Engineer: The target is a DUF3892 domain-containing protein from Candidatus Saccharibacteria: MAVRIRAITKPEGDERYEAISHYWANDVRGILIPLERNWFIDWLDANGTYAFVSEDGDEARCDVKYNGHVRFLQTRADASRANNLLNLPRKRL

The starting nanobody, numbered sequentially, is: QVQLQESGGGLVQAGGSLKLSCTASGLTFSFAAMGWFRQIARKKREFVASISSYRNTTNYLDSVKGRFIISRDDAKNTLYLQMNSLKPEDTAVYYCAARRGFDPTSSPEEYDYWGQGTQVTVSS

Backbone model:
């Protein structure tokens, strides 16, 4: 089952996808929990599924990218700006 | 094909201890949320304990809390339930269950895979 990301943790002022350290998703009780980037990417791969952003009823899938140093999730290029990981609410650990 | 197989059930006197095991194959065990359920004749399956795939968070049925300990060994693809201070009301068939979420639930309908069960009988 695909996972909806509802918030992100990243340094303030850093607008890069690879700066996101945690993706926040609801557990089955509806509680928002932080998922560490590497663990979450490994989990998505192991389950053959993907993460997505959803705003105003539309979904935008996230791809796993590698920049030579870290793996990270990035919203697909055909997504609207409203459905971008970088537009999600920020949360501190 | 995912398979879950329980073992370690049997007959034990009240106040005794028993350790159940559940071996998993056909899934990435370390990324599965796991649970133990039990069923007494003519009743619905009852949640006993669960353990998440992320950070190994545990949860317990109130009546077993402090007596039962759920644990997992991801290297051996095995889930455990240590049952201490057993009471006759703990007599049931115990089932191992797996969920492809990162967190478990107390609702049996949310689990994707089930073992065949192992009988635990606690005599007075």
């Amino acid at each position: 089952m695909a996972v909806r990301i509802r918030a992100i943790t990243k340094p303030e002022g850093d607008e890069r996808y690879e700066a996101i350290s945690h993706y926040w998703a609801n557990d089955v009780r509806g509680i928002l929990i932080p998922l560490e980037r590497n663990w979450f990417i490994d989990w998505l791969d192991a389950n053959g599924t993907y993460a997505f952003v959803s705003e105003d009823g539309d979904e935008a899938r996230c791809d796993v990218k590698y920049n030579g140093h870290v793996r990270f999730l990035q919203t697909r290029a055909d997504a609207s700006r409203a459905n971008n990981l970088l537009n999600l609410p920020r949360k501190r650990l | 094909q995912v398979q879950l197989q329980e073992s370690g059930g049997g007959l034990v006197q009240a106040g005794g201890s028993l350790k159940l095991s559940c071996t998993a194959s056909g899934l990435t065990f370390s990324f599965a949320a796991m649970g133990w359920f039990r069923q007494i004749a003519r009743k619905k399956r009852e949640f006993v304990a669960s353990i998440s795939s992320y950070r190994n968070t545990t949860n317990y049925l109130d009546s077993v809390k402090g007596r039962f300990i759920i644990s997992r060994d991801d290297a051996k693809n095995t889930l455990y339930l240590q049952m201490n201070s057993l009471k006759p009301e703990d007599t049931a068939v115990y089932y191992c269950a797996a969920r492809r979420g990162f967190d478990p639930t107390s609702s049996p309908e949310e689990y994707d895979y089930w073992g065949q069960g192992t009988q635990v009988t606690v005599s007075s």

Analyst: Every structure and binding outcome here is a computed prediction, with no measurement behind it.

Engineer: Binder Ser53, in CDR2, grazes target Trp39 and Trp43. Does S53N bind more tightly than the starting parent?

Analyst: No, predicted binding is weaker, and no reliable complex emerges. Asparagine may be too bulky beside those tryptophans.

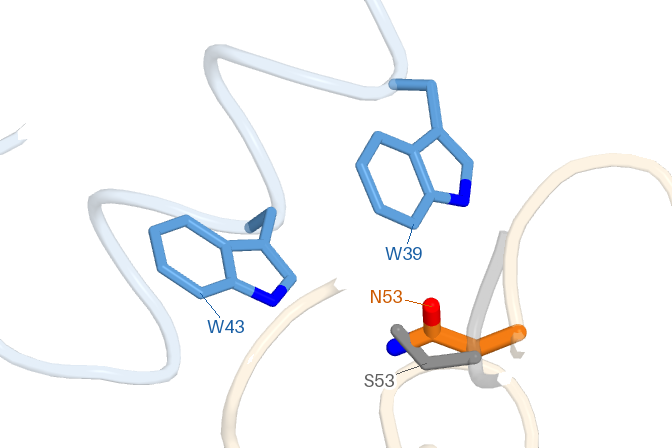
S53N is shown with target Trp39 and Trp43; in close-ups, the old side chain is gray, the new one orange and the target blue. These views use one predicted model apiece and draw its polar contacts as dashes; the description keeps to bonds found in a majority of the models.

Engineer: Binder Glu110, in CDR3, has no lasting target contact. Would E110W make a difference?

Analyst: Essentially none is predicted, so the parent stays. The tryptophan and binder Thr105 meet target Val28 while binder Asp103 stops resting against it, perhaps an even trade.

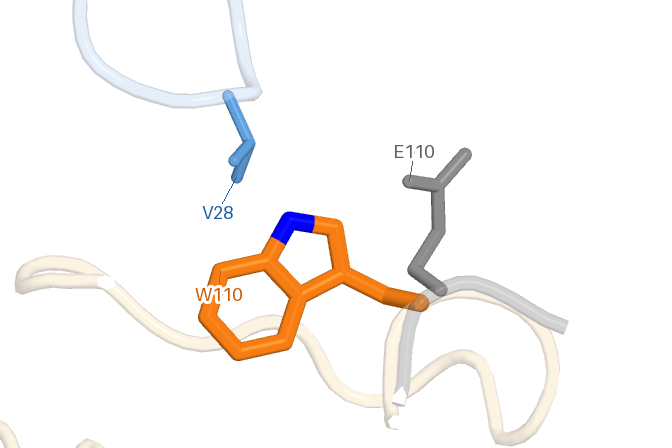
E110W is shown with target Val28.

Engineer: Binder Tyr54, in CDR2, lies against target Leu35 and Trp39 and hydrogen-bonds to the backbone of Pro34 and Glu36. Does Y54R improve or spoil binding?

Analyst: It is predicted to spoil it, leaving the placement uncertain. Flexible, charged arginine probably substitutes poorly for a ring on this hydrophobic surface.

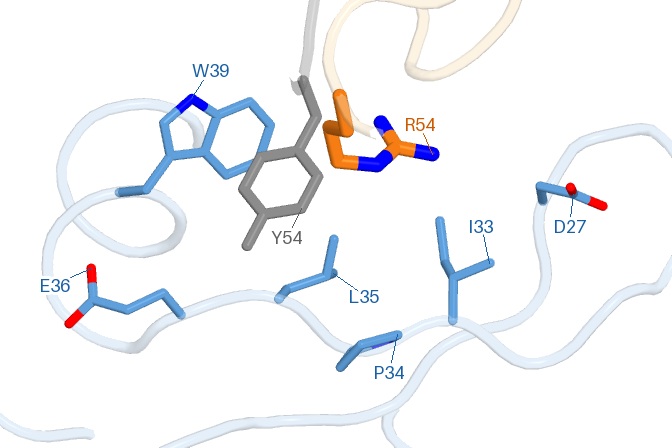
Y54R is shown with target Pro34, Leu35, Glu36 and Trp39.

Engineer: In CDR3, binder Gly101 skims target Trp43, and binder Phe102 nestles among target Val3, Ile33, Leu35, Trp39 and Trp43. Is binding enhanced by G101H and F102L together with S53N?

Analyst: No, predicted binding is diminished, with no dependable structure. S53N is already unfavorable alone, so the other changes can't be judged.

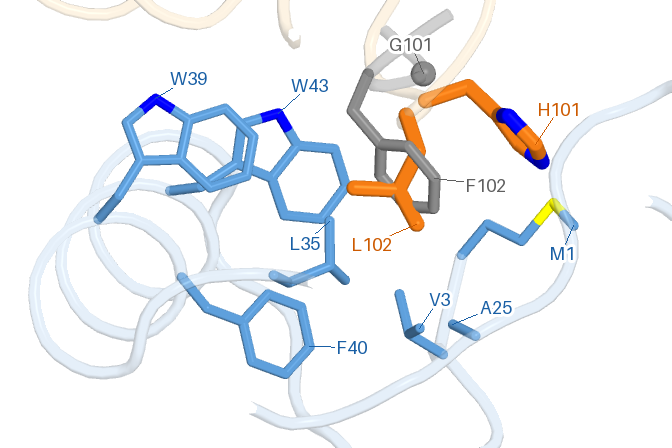
F102L and G101H are shown with target Val3, Leu35, Trp39 and Trp43.

Engineer: Binder Pro104, in CDR3, only brushes target Val28. What's the verdict on P104A?

Analyst: Favorable: stronger predicted binding, making this the new parent. Alanine also only brushes Val28, but binder Phe102 now reaches target Asn26. Removing proline's backbone constraint may let the loop settle better.

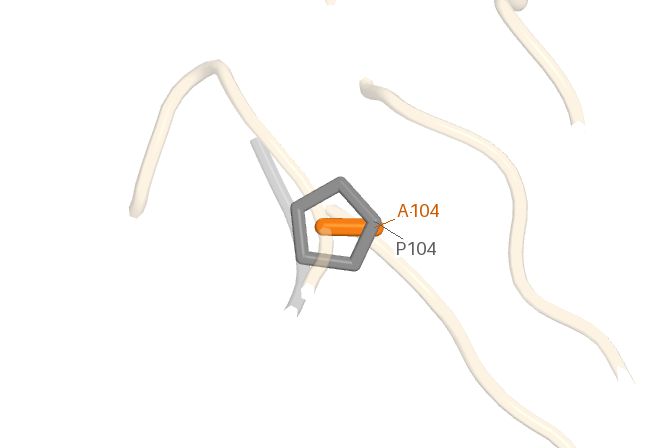
P104A is shown with no target residue near enough to draw.

Engineer: How does G101Y, replacing the binder glycine at the edge of target Trp43, change binding?

Analyst: It sharply erodes predicted binding, and no convincing complex forms. The loop may need glycine's small size or its backbone freedom.

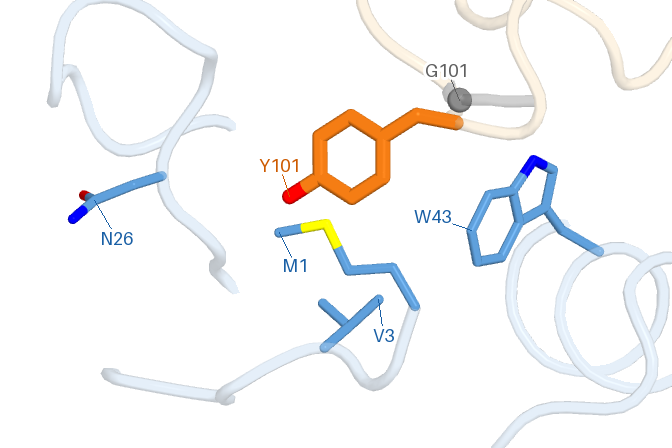
G101Y is shown with target Met1, Val3, Asn26 and Trp43.

Engineer: In this parent, binder Glu110 touches target Val28. Does E110W bind more tightly here?

Analyst: Yes, it is predicted to, and it is carried forward. Tryptophan keeps that contact and plausibly offers valine a better nonpolar surface. The same change is neutral alongside binder Pro104, so its value seems to depend on the surrounding loop.

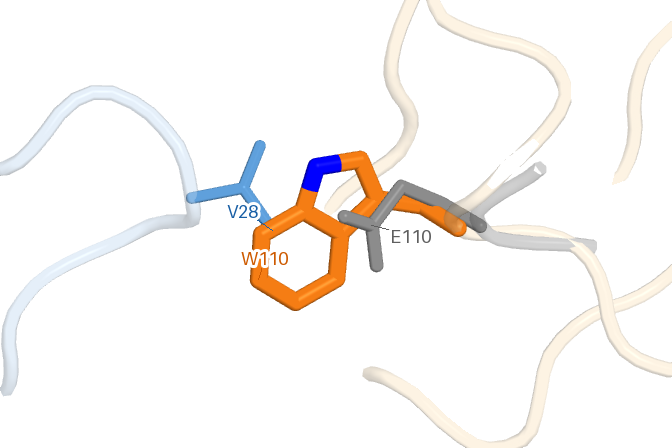
E110W is shown with target Val28.

Engineer: Binder Phe31, in CDR1, covers target Trp39, Asp42, Trp43 and Ala46, with a backbone hydrogen bond to Trp43. Binder Asp103 lies against target Asp27 and Val28, bonding to the latter's backbone. Would F31R and D103S, plus G101I beside target Trp43, alter binding?

Analyst: Yes, the design is expected to bind far more weakly and has no trustworthy pose. Losing the ring, the hydrogen-bonding aspartate or the glycine could each contribute.

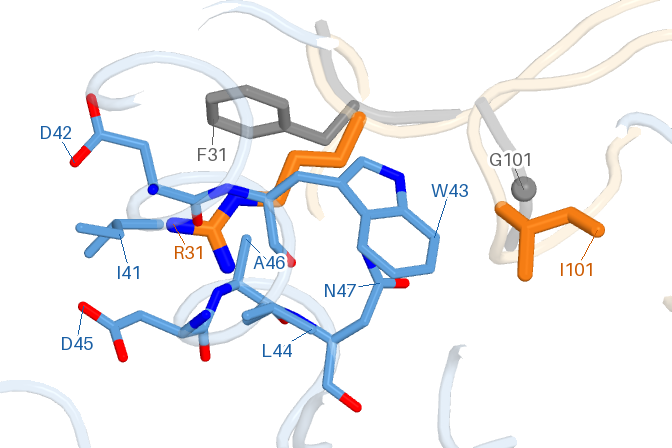
F31R and G101I are overlaid on the parent's pose, with target Asp42, Trp43 and Ala46.

Engineer: Binder Thr105, in CDR3, makes only glancing contact with target Val28. Does T105Y help or hurt?

Analyst: It helps in the prediction and joins the parent. Tyrosine spans target Asp27, Val28 and Arg29 and hydrogen-bonds to Arg29. Binder Arg99, Phe102 and Trp110 gain target Val28, Phe40 and Arg29 respectively, though binder Asp103 loses its packing with Val28. The broader coverage likely explains the gain.

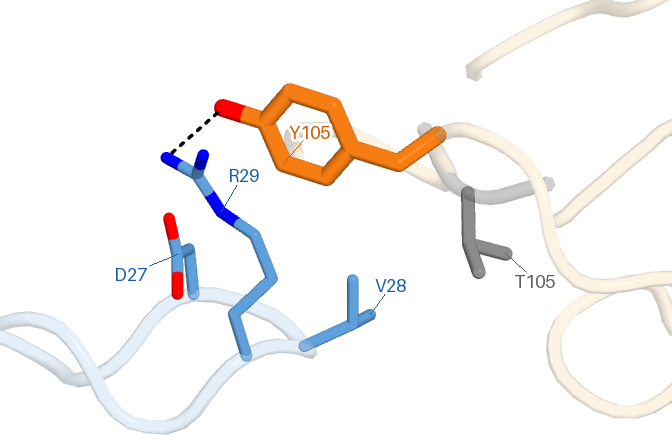
T105Y is shown with target Asp27, Val28 and Arg29.

Engineer: Binder Ser53 still grazes target Trp39 and Trp43. Does S53N enhance binding in this parent?

Analyst: No, predicted binding is greatly diminished, again without a settled pose. The CDR3 gains apparently can't offset crowding here.

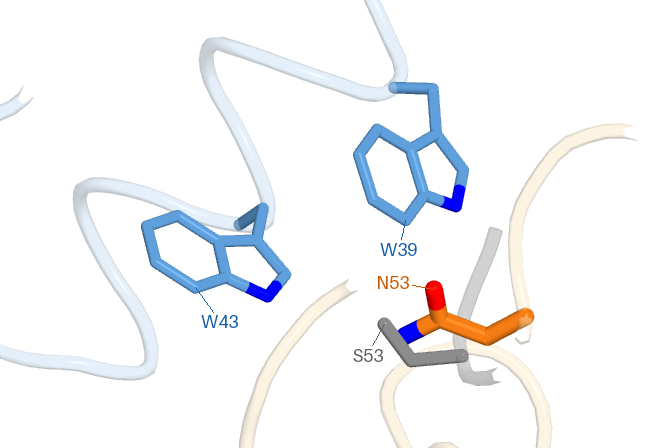
S53N is shown with target Trp39 and Trp43.

Engineer: What's the verdict on A104N, where the binder's alanine just brushes target Val28?

Analyst: Indifferent: no real predicted change, so alanine stays. Asparagine merely skims target Arg29. Elsewhere, the binder gains contacts with target Ala25 and Ile33 and loses some with Val28 and Phe40, which may balance out.

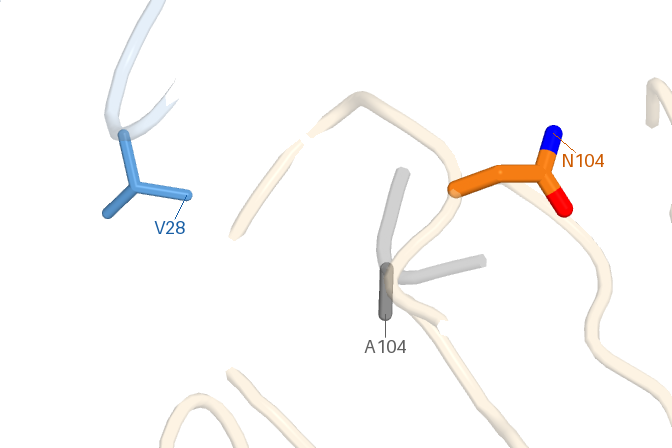
A104N is shown with target Val28.

Engineer: Binder Ala33, in CDR1, has no stable target contact. Binder Phe102 fills its hydrophobic patch, now including target Phe40, and binder Tyr105 covers target Asp27 through Arg29. How do A33S, F102Y and Y105T together change binding?

Analyst: They boost predicted binding and give the new parent. Binder Tyr102 keeps the patch except Phe40 and hydrogen-bonds to the backbone of target Asn26, while binder Arg100 adds a backbone hydrogen bond to target Trp43. Binder Ser33 still makes no lasting contact, and Thr105 retains only target Val28. The new bonds may outweigh the lost coverage, but no single change can take the credit.

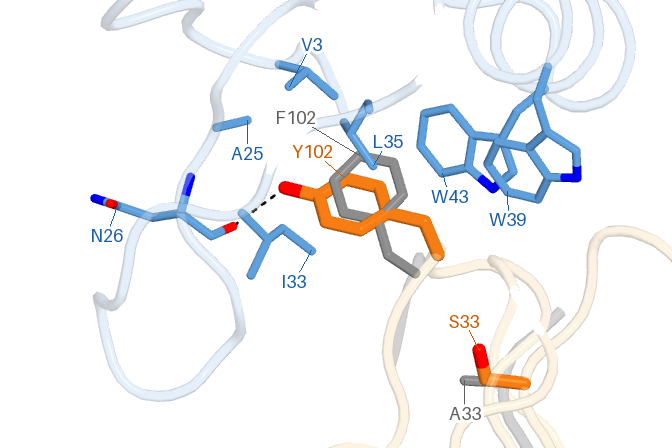
F102Y and A33S are shown with target Val3, Asn26, Ile33, Leu35, Trp39 and Trp43.

Engineer: Binder Gly101 remains at the fringe of target Trp43. Does G101Y bind more tightly now?

Analyst: No, predicted binding is much weaker. Tyrosine reaches target Met1 and Trp43, but binder Arg100 loses its hydrogen bond, and binder Thr28 and Trp110 leave target Ala46 and Val28. The ring seems to displace other parts of the interface.

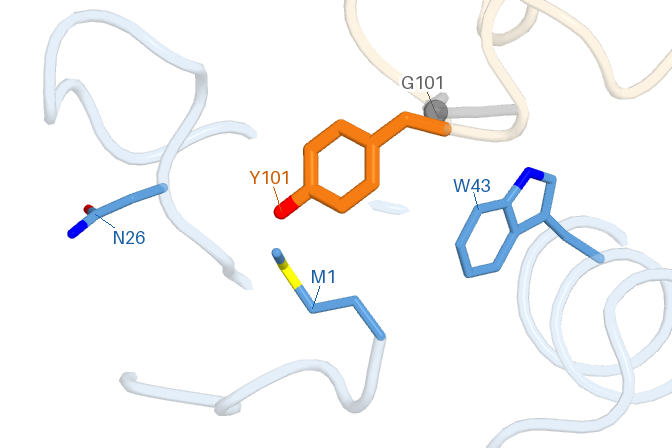
G101Y is shown with target Met1, Asn26 and Trp43.

Engineer: Binder Tyr54 keeps its hydrogen bonds to the target backbone and rests on target Pro34, Leu35 and Trp39. Would Y54V bind any differently?

Analyst: Yes, far more weakly in the prediction, with no credible pose. Valine is hydrophobic, but lacks the hydroxyl and is probably too short to cover this surface.

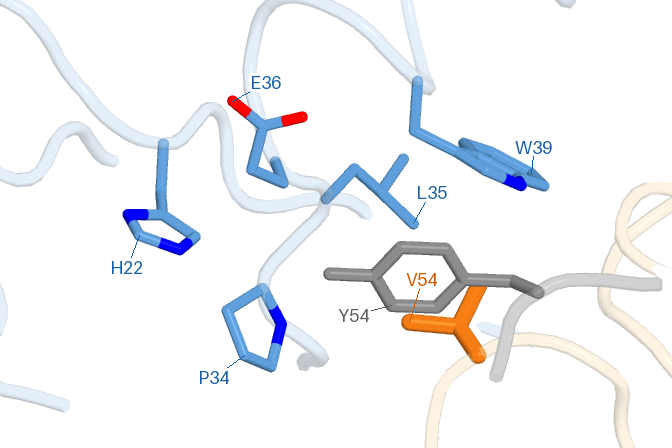
Y54V is shown with target Pro34, Leu35, Glu36 and Trp39.

Engineer: Binder Ser53 now sits against target Trp39. Does S53F improve or spoil binding?

Analyst: It badly spoils predicted binding, and the complex is left unresolved. Along with asparagine, this suggests little room for a larger side chain, polar or not.

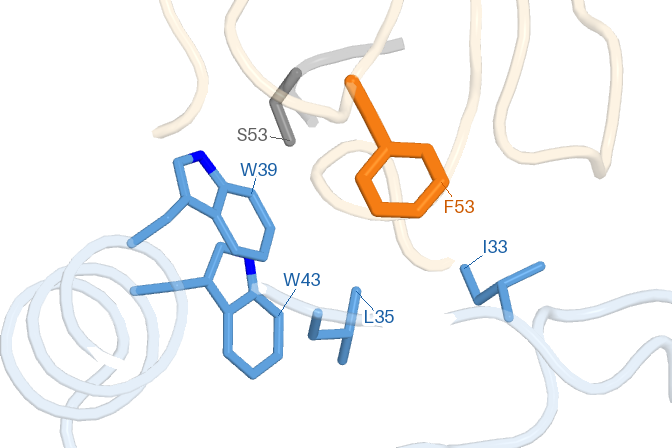
S53F is shown with target Ile33, Leu35, Trp39 and Trp43.

Engineer: Y54F removes only the hydroxyl from the binder tyrosine that bonds to target Pro34 and Glu36. Is binding enhanced?

Analyst: No, predicted binding is diminished, though by less than with valine. The ring still lies along target Pro34, Leu35, Glu36 and Trp39, and binder Arg55 gains a salt bridge to Glu36. That apparently doesn't repay the lost hydrogen bonds.

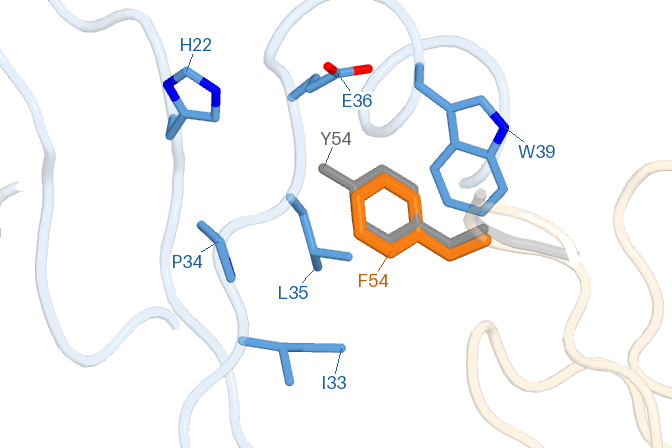
Y54F is shown with target Pro34, Leu35, Glu36 and Trp39.

Engineer: Binder Arg100 bonds through its backbone to target Trp43, and binder Asp103 bonds to the target's Val28 backbone despite the like charge of nearby Asp27. What's the verdict on R100Q and D103E combined with Y54R, which replaces that same tyrosine?

Analyst: Unfavorable: much weaker predicted binding, with no reliable placement. Y54R alone hurts an earlier parent, so this says little about the other changes.

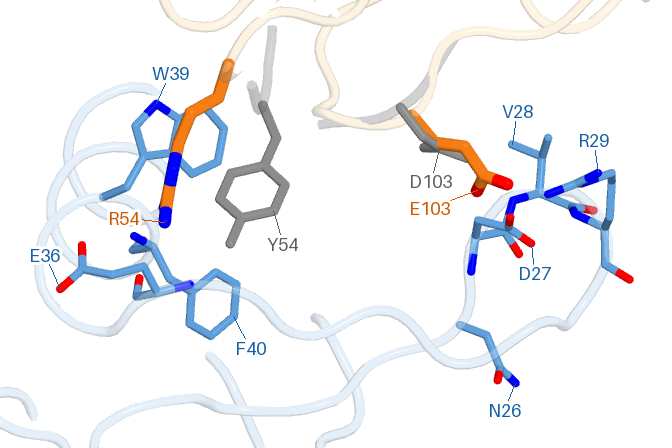
Y54R and D103E are overlaid on the parent's pose, with target Asp27, Val28, Glu36 and Trp39.

Engineer: Binder Phe31 still spans target Trp39, Asp42, Trp43 and Ala46. How does F31L change binding?

Analyst: It erodes predicted binding. Leucine loses target Ala46 and the backbone bond to Trp43, and binder Thr28 leaves Ala46 too. Binder Arg100 and Asp103 gain packing with target Asn47 and Val28, but this helix face seems to need the broader ring.

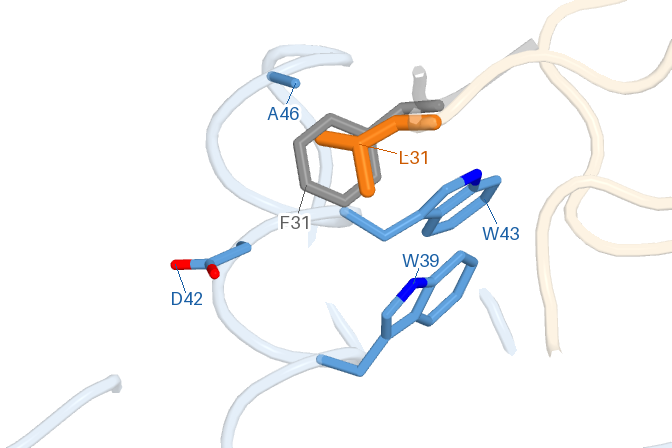
F31L is shown with target Trp39, Asp42, Trp43 and Ala46.

Engineer: Binder Tyr102 contacts target Val3, Ile33, Leu35, Trp39 and Trp43 and bonds to the Asn26 backbone. Does Y102V bind more tightly?

Analyst: No, predicted binding is weaker. Valine loses Val3, Ile33 and the hydrogen bond, probably for lack of reach. A new contact between binder Arg100 and target Asn47 doesn't make up for it.

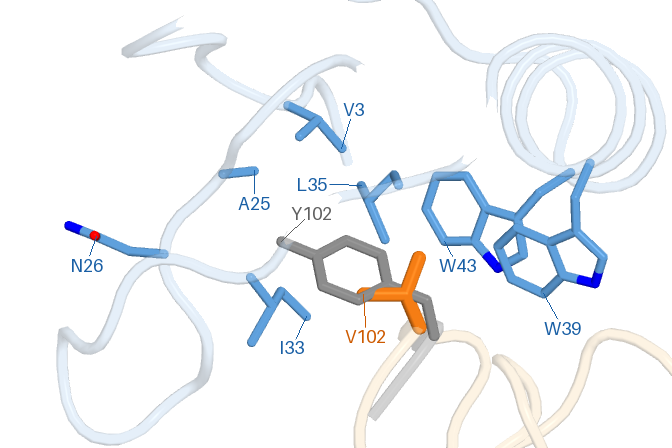
Y102V is shown with target Val3, Asn26, Ile33, Leu35, Trp39 and Trp43.

Engineer: Which design is best overall?

Analyst: The parent carrying A33S, F102Y, P104A and E110W, with Thr105 restored. It has a confidently modelled interface and is predicted to bind far better than the start: QVQLQESGGGLVQAGGSLKLSCTASGLTFSFASMGWFRQIARKKREFVASISSYRNTTNYLDSVKGRFIISRDDAKNTLYLQMNSLKPEDTAVYYCAARRGYDATSSPEWYDYWGQGTQVTVSS

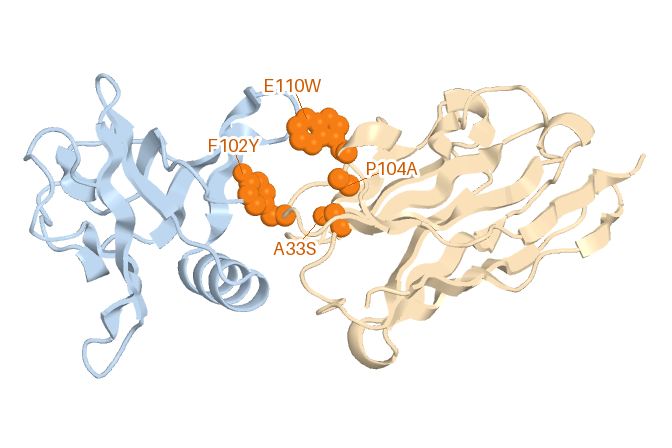
The final complex shows the target in pale blue, the binder in pale orange and side chains differing from the start as orange spheres.

Engineer: So what does this target want from a binder?

Analyst: The predictions favor aromatic rings around target Trp39 and Trp43. Binder Phe31 covers the helix, while binder Tyr54 and Tyr102 combine hydrophobic contact with hydrogen bonds to the target backbone. The hydroxyl's value is isolated at position 54, but only suggested at 102.

Near target Val28, they favor binder Trp110 once alanine replaces proline at 104, where asparagine does about as well. Binder Asp103 supplies a hydrogen bond to the target backbone, though it is never changed alone. Tyrosine at binder position 105 helps one parent, but the best design does without it.

They disfavor enlarging binder Ser53 or Gly101, swapping the three central rings for smaller aliphatic side chains, and replacing binder Tyr54 with arginine or phenylalanine.